Engineer: The target is a bacterial DJ-1/PfpI family protein.

Target sequence: MRAGDFDAVFYPGGHGPLWDLAEDAQSIALIEKTFAAKKPPALVCHAPGVLRHAKAPGGEPLVKGRKVTGFTNSEEEGVQLTQVVPFLVEDMLKTNGGEYPKGADWAPFVLTDGALVTGQNPASSEPAAKAMLQLLG

Starting binder: EFRGVYVIFLFRKLPRSSRIAIPVYLFGSSSPRRRRKFLEIDIDFSDPEESEERIKEAARRFRELLRERGVADEDAADEVEAVLRAILEERRRR

Folding the sequences together gives this model.
Amino acid sequence: MRAGDFDAVFYPGGHGPLWDLAEDAQSIALIEKTFAAKKPPALVCHAPGVLRHAKAPGGEPLVKGRKVTGFTNSEEEGVQLTQVVPFLVEDMLKTNGGEYPKGADWAPFVLTDGALVTGQNPASSEPAAKAMLQLLG
Amino acid sequence: EFRGVYVIFLFRKLPRSSRIAIPVYLFGSSSPRRRRKFLEIDIDFSDPEESEERIKEAARRFRELLRERGVADEDAADEVEAVLRAILEERRRR
Repeated sequence: MRAGDFDAVFYPGGHGPLWDLAEDAQSIALIEKTFAAKKPPALVCHAPGVLRHAKAPGGEPLVKGRKVTGFTNSEEEGVQLTQVVPFLVEDMLKTNGGEYPKGADWAPFVLTDGALVTGQNPASSEPAAKAMLQLLG
Repeated sequence: EFRGVYVIFLFRKLPRSSRIAIPVYLFGSSSPRRRRKFLEIDIDFSDPEESEERIKEAARRFRELLRERGVADEDAADEVEAVLRAILEERRRR
């Protein structure tokens, strides 16, 4: 699968991607190539966790210096999975150098930084998709 | 080996037609032949009064497709609904 075959990619939420897609070379390559082509990757809820190992063209973490959000530590505690997940999305984004603002738990919250679109939680899925579609023109 | 099957939505620039197909890609098989699945979610927006029912039907059908592929997580069907509503709203802006 190549970035030239599509104009944007949308990663829906779910905890499984933290274990599987975050470490998957094909998923990482999809994100990196889409972003390097200046095409939107849009990721909601836990899905921003799949950015953990993604790099910008210069080799730094893709999220470094960018406004980015995702499932918050308080939301993870609210679903009682803080001790289960392999990493906390909020912490990972901050550790990788992202500028991590957030909204209230369970309220819609979406950020766009260039082509990168992120949404905090499941309530953010529709507005994140709207933001992504608007970038496509 | 993956713990499950994960759906990713792929987009091209939205067509002007009343029918929209959204390609999806499935990650999550140990078999090379099953590791990449290309599916389409097809919906007809030609009747605005039926668009909400069409969205719900598409989400229902997509949930069935995911079950057939061994995906137990129903949240992916709810994400289809959110994506389709965003498409409907973007078309109204045009």

Analyst: Every structure and binding effect discussed here is a computed prediction, not a measurement.

Engineer: The first mutant is F27V/R94K. The binder's F27, on its second strand, rests against target L21, Q26, S27 and L30, and its R94 hydrogen-bonds to the backbone of target G137. What happens?

Analyst: Predicted binding is much weaker. Neither new residue keeps a steady contact. Valine is probably too short to replace the ring, though the lost hydrogen bond may also matter. The starting binder remains the parent sequence.

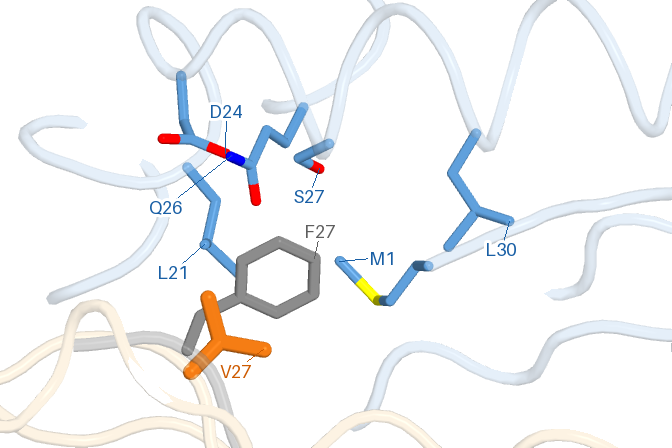
F27V beside target L21, Q26, S27 and L30, with the old side chain gray, the new one orange and target residues blue. These views use one predicted model apiece and draw its polar contacts as dashes; some don't hold up in repeat predictions, and the text doesn't count them.

Engineer: What about F2L/L10Y/Y25L/R36H? Binder F2 touches target D20, L21 and D24, and L10 sits against target M1, F6 and V9. Y25 also meets that M1, which R36 only grazes.

Analyst: This is predicted to weaken binding greatly, and no reliable bound arrangement emerges. Tyrosine may fit poorly in the greasy patch around position 10, but there are no new contacts to check that against.

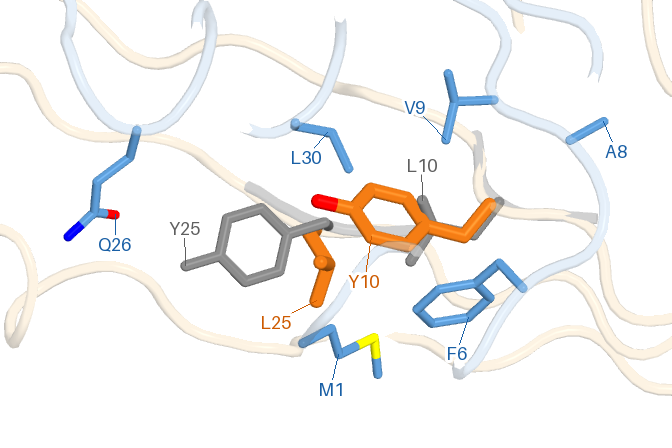
L10Y and Y25L with target M1, F6, V9 and L30.

Engineer: Next is Y6S/F9L/S18I/E79Q. On the binder's first strand, Y6 covers target G16, P17, D20 and L21, while F9 pairs with the backbone of target F10 and touches P12. S18 has no steady contact, and the helical E79 meets target P12 and hydrogen-bonds to S125.

Analyst: Predicted binding is stronger, so this becomes the parent sequence. S6 still hydrogen-bonds to target D20, L9 keeps the backbone pairing, Q79 keeps the bond to S125, and I18 brushes target L133 and L136. The binder shifts, bringing its V7 onto target P12 and its I8 onto L21. Smaller side chains may let the strand settle better, but no single mutation can be credited.

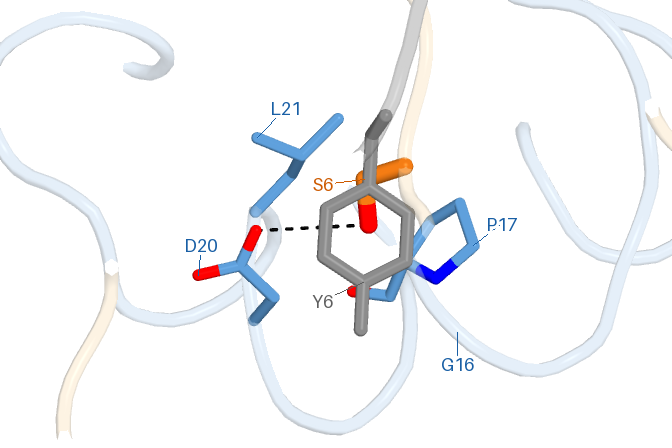
Y6S with target G16, P17, D20 and L21.

Engineer: And G4T/V83I? Binder G4 has no lasting contact, while V83, on the second helix, lies against target F10, S125 and A129.

Analyst: Predicted binding is about the same, and the parent sequence stays. T4 reaches target G16, and I83 trades A129 for P12. A slightly larger hydrophobic residue seems tolerated at 83.

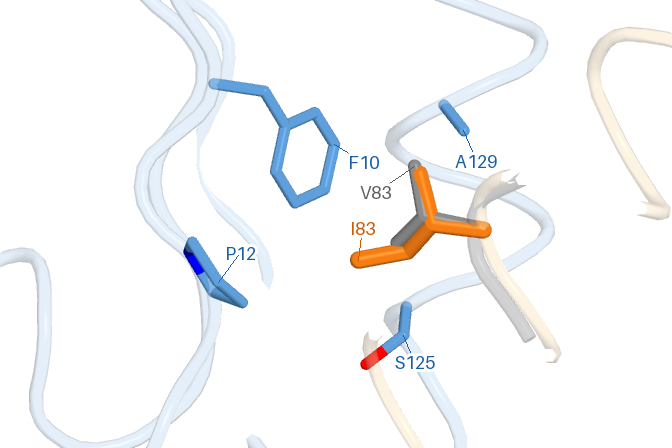
V83I with target F10, P12, S125 and A129.

Engineer: How does F11Y/I18T fare? Binder F11 makes backbone hydrogen bonds with target D7 and A8 and nestles against A8, F10 and M132. I18 skims target L133 and L136.

Analyst: The pair is predicted to weaken binding. Y11 keeps the backbone bonds but leaves target F10 and M132 for L133 and L136, and T18 loses touch. The added hydroxyl may keep the ring out of its hydrophobic seat.

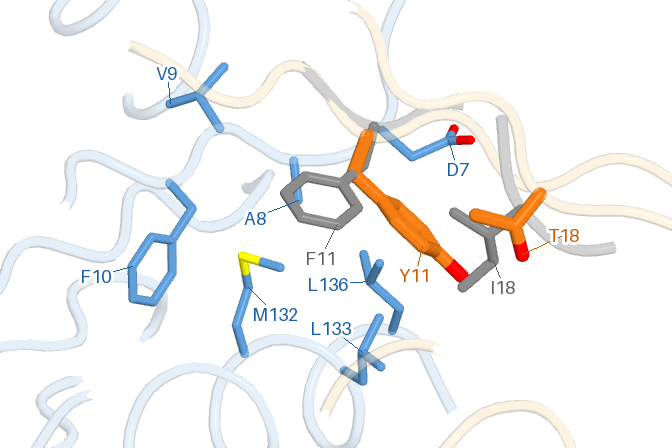
F11Y and I18T with target A8, F10, M132, L133 and L136.

Engineer: Consider S6F/A21V/F27R/R91Y. Binder S6 touches target P17 and L21 and hydrogen-bonds to D20, and A21 is free. F27 now rests on target W19 and D20, and R91 bonds to the backbone of target G137.

Analyst: Predicted binding is weaker. Binder V21 gains target F6, but the hydrogen bonds from positions 6 and 91 disappear and R27 finds no steady partner. Those losses plausibly outweigh the gain.

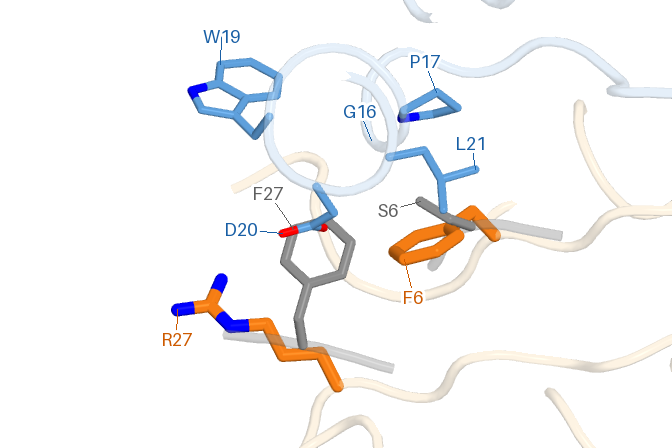
S6F and F27R with target P17, W19, D20 and L21.

Engineer: What does R33I/R35Q do? The binder's loop residue R33 grazes target D24, and R35, on the third strand, forms a salt bridge with D24 and touches Q26.

Analyst: It weakens predicted binding. Neither replacement holds on to the target, and removing two positive charges beside an aspartate probably costs electrostatic attraction.

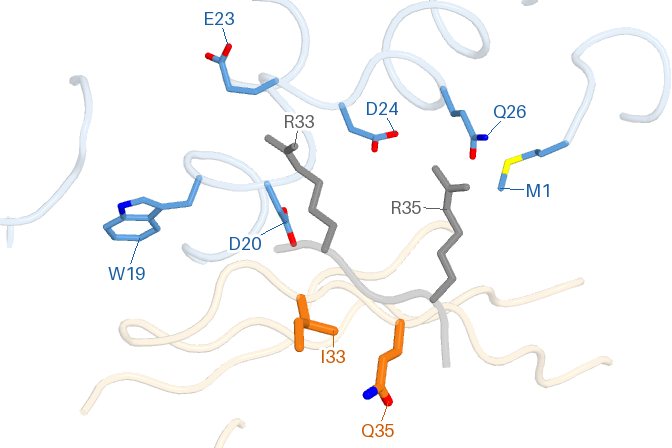
R35Q and R33I with target D20, E23, D24 and Q26.

Engineer: And V5P/R33L? Binder V5 only brushes target G16 and P17, much as R33 does D24.

Analyst: Binding is predicted to be weaker, with both light contacts gone. Such small losses explain little. Proline may disturb the strand, or the arginine's charge may help from a distance.

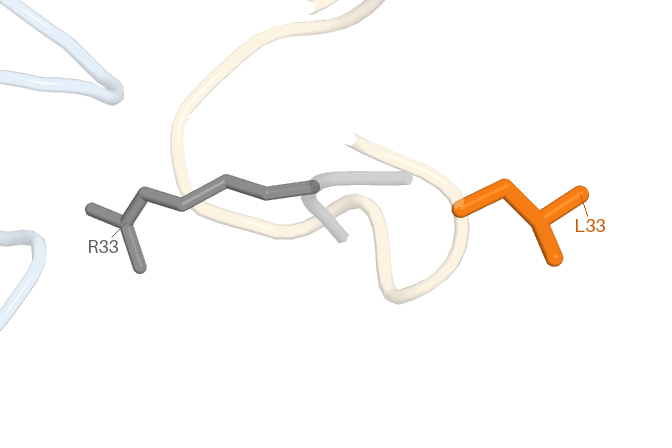
R33L, with the old binder laid onto the new pose and no target residue near enough to draw.

Engineer: Now F2L/S6D/K13A/I18L. Binder F2 touches target W19, and S6 hydrogen-bonds to D20. K13 bonds to target D7 and the G137 backbone and leans on L136, which I18 also brushes.

Analyst: The result is weaker predicted binding. D6 puts a negative charge beside target D20, likely a repulsive pairing. L2 loses contact, A13 keeps only its backbone bond to D7, and L18 still skims L136, so the cost may be shared.

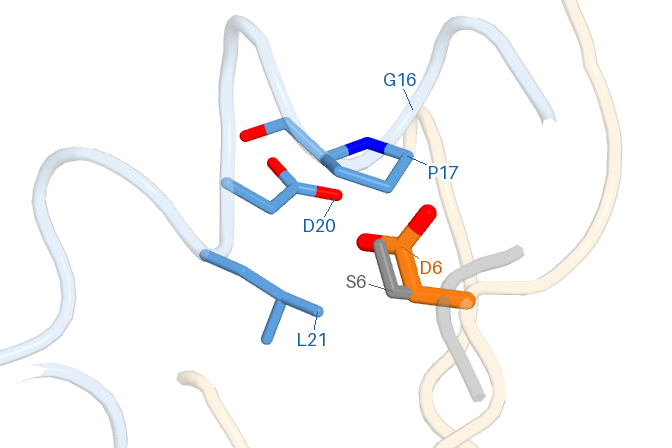
S6D with target G16, P17, D20 and L21.

Engineer: What about K37D/A76L? Neither binder residue, K37 on the third strand or A76 on the second helix, steadily touches the target.

Analyst: These mutations are predicted to strengthen binding, and both enter the parent sequence. L76 reaches target P12, adding hydrophobic cover to the proline ring. D37 makes no contact, but binder R34 now forms salt bridges with target D20 and D24, while R35 gives up its own. Either change could underlie the gain.

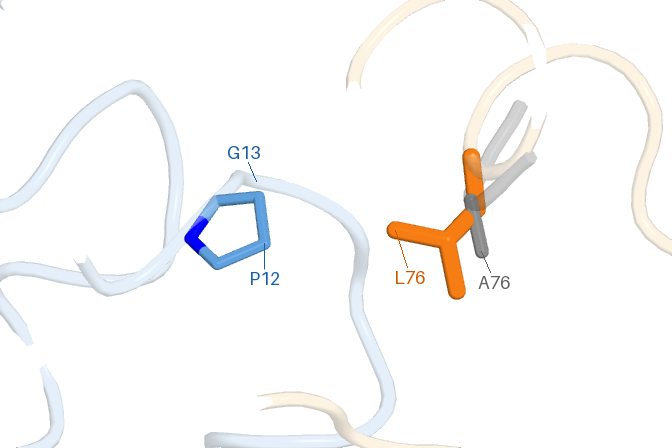
A76L with target P12 and G13.

Engineer: Take R69N/V83I. Binder R69, on the first helix, has no steady contact, and V83 touches target F10 and A129.

Analyst: Predicted binding is essentially unchanged, so neither is kept. N69 stays off the target, and I83 holds F10 while exchanging A129 for S125. Again, valine and isoleucine look interchangeable here.

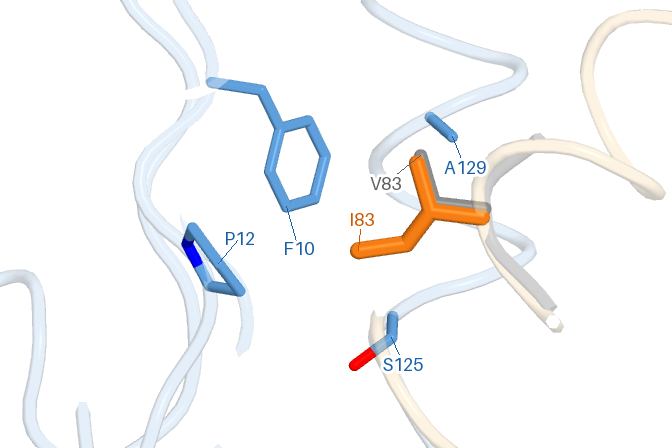
V83I with target F10, P12, S125 and A129.

Engineer: How about S6Y/K13R/F27R/E90D? Binder S6 touches target P17 and L21, K13 bonds to D7 and G137, F27 lies on G16, W19 and D20, and E90 meets K130 and L133.

Analyst: Predicted binding weakens. R13 preserves both bonds and Y6 adds target D20, but R27 barely reaches the target and the shorter D90 lets go of K130. Binder R34 also loses its salt bridges. Arginine seems a poor substitute for the ring at 27, though it is never changed alone.

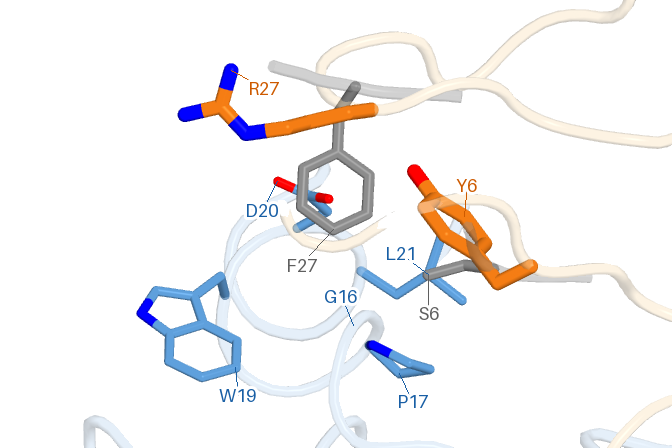
S6Y and F27R with target G16, P17, W19, D20 and L21.

Engineer: Then I8W/L10V/Y25F/F27E. Binder I8 fits against target Y11, L21 and L30, and L10 against M1, F6 and V9. Y25 touches target L21, and F27 covers G16, W19 and D20.

Analyst: Predicted binding is far weaker. W8 adds target V9, but V10 loses it, F25 moves to D20, and E27 has no steady contact. The binder's R34 salt bridges vanish too. Tryptophan may crowd the strand, and glutamate probably suits the surroundings of target D20 poorly.

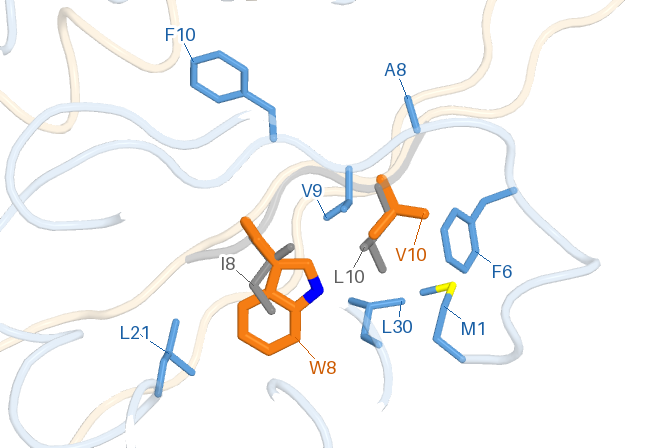
I8W and L10V with target M1, F6, V9, L21 and L30.

Engineer: What of S6M/R34K/A86F/R91V? Binder S6 sits by target P17 and L21, R34 bridges D20 and D24, A86 touches E126 and K130, and R91 bonds to the G137 backbone.

Analyst: This mutant is predicted to weaken binding sharply. M6 and F86 touch more of the target, but K34 meets D20 without either salt bridge and V91 loses its contact. The extra bulk apparently cannot replace those polar links, and may itself crowd the interface.

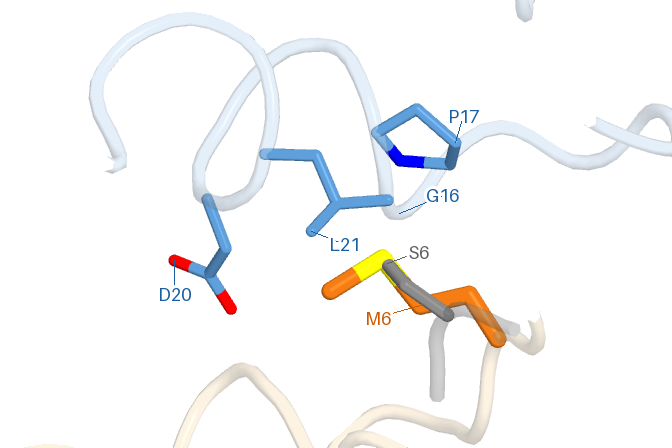
S6M with target G16, P17, D20 and L21.

Engineer: And I8F/L10F? Binder I8 lies on target Y11, L21 and L30, and L10 on M1, F6 and V9.

Analyst: Predicted binding is much weaker. Binder F8 swaps target L30 for V9, while binder F10 keeps the old partners and adds L30. The contacts don't explain the drop, though rigid rings may fit this surface less well than branched side chains.

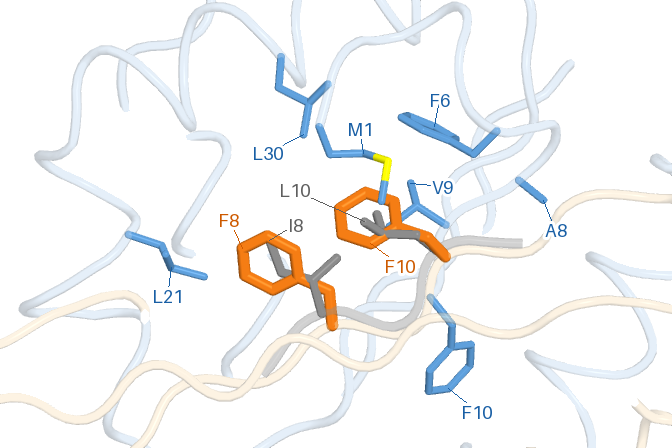
I8F and L10F with target M1, F6, V9, L21 and L30.

Engineer: What happens with V5I/V7K? Binder V5 grazes target G16 and P17, and V7 rests on P12.

Analyst: Binding is predicted to be far weaker. Neither new residue holds a contact, and the binder shifts, pulling its S6 off target P17 and L21 and its I8 off L21. A charge at the hydrophobic P12 contact is the likelier cause.

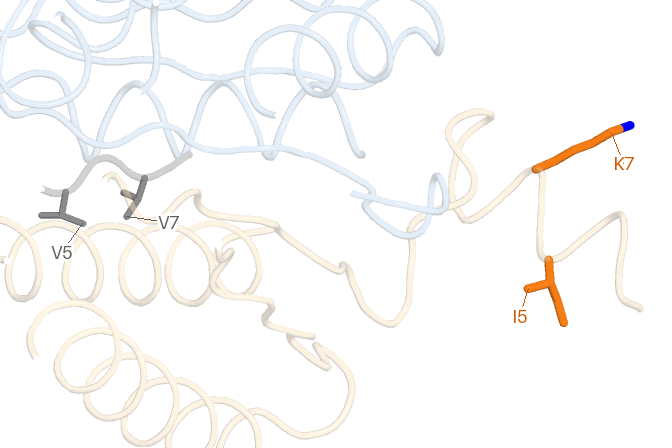
V7K and V5I, with the old binder laid onto the new pose and no target residue near enough to draw.

Engineer: And V83E/E89I? Binder V83 touches target F10 and A129, and E89 forms a salt bridge with target K130.

Analyst: Together they weaken predicted binding. E83 gains a hydrogen bond to target S125 but places a charge against F10, and I89 loses the salt bridge. Both plausibly cost something.

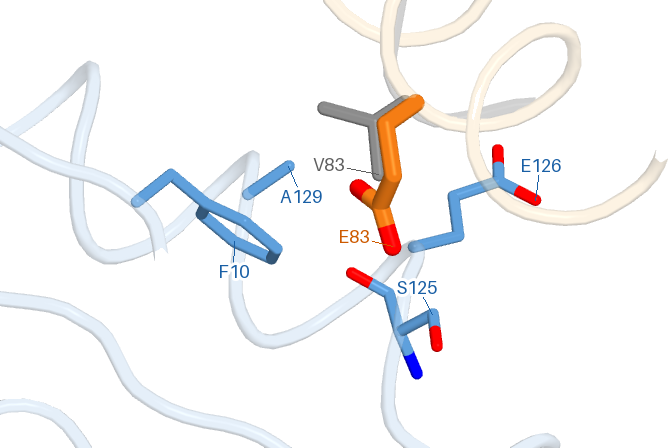
V83E with target F10, S125, E126 and A129.

Engineer: Which design comes out best?

Analyst: The one carrying Y6S/F9L/S18I/K37D/A76L/E79Q. Its modelled interface is confident, and its predicted binding is much stronger than the starting binder's.

Final binder: EFRGVSVILLFRKLPRSIRIAIPVYLFGSSSPRRRRDFLEIDIDFSDPEESEERIKEAARRFRELLRERGVADEDLADQVEAVLRAILEERRRR

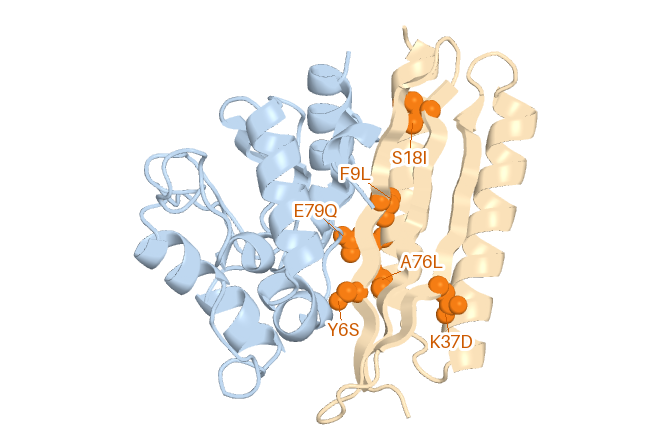
The whole final complex, with the target pale blue, the binder pale orange and side chains that differ from the start as orange spheres.

Engineer: So what does this target want from a binder?

Analyst: The predictions favor a strand whose backbone, at binder positions 9, 11 and 13, pairs with target F10, A8 and D7. Along it they favor a small serine at 6, branched hydrophobic residues at 7 through 10, and phenylalanine at 11 facing target F10 and M132. Binder 27 appears to need its ring near target W19, with arginine nearby, here R34, for target D20 and D24.

On the binder's second helix, they favor leucine at 76 over target P12, glutamine at 79 by S125, and valine or isoleucine at 83 against F10. Binder E89 pairs with target K130, while K13 and R91 hold the backbone of target G137.

They disfavor aromatic rings at binder 8 and 10, charges at 7, 27 and 83, an acid beside target D20, and removing the arginines near target D24. Every mutant combines several mutations, so these preferences are inferences.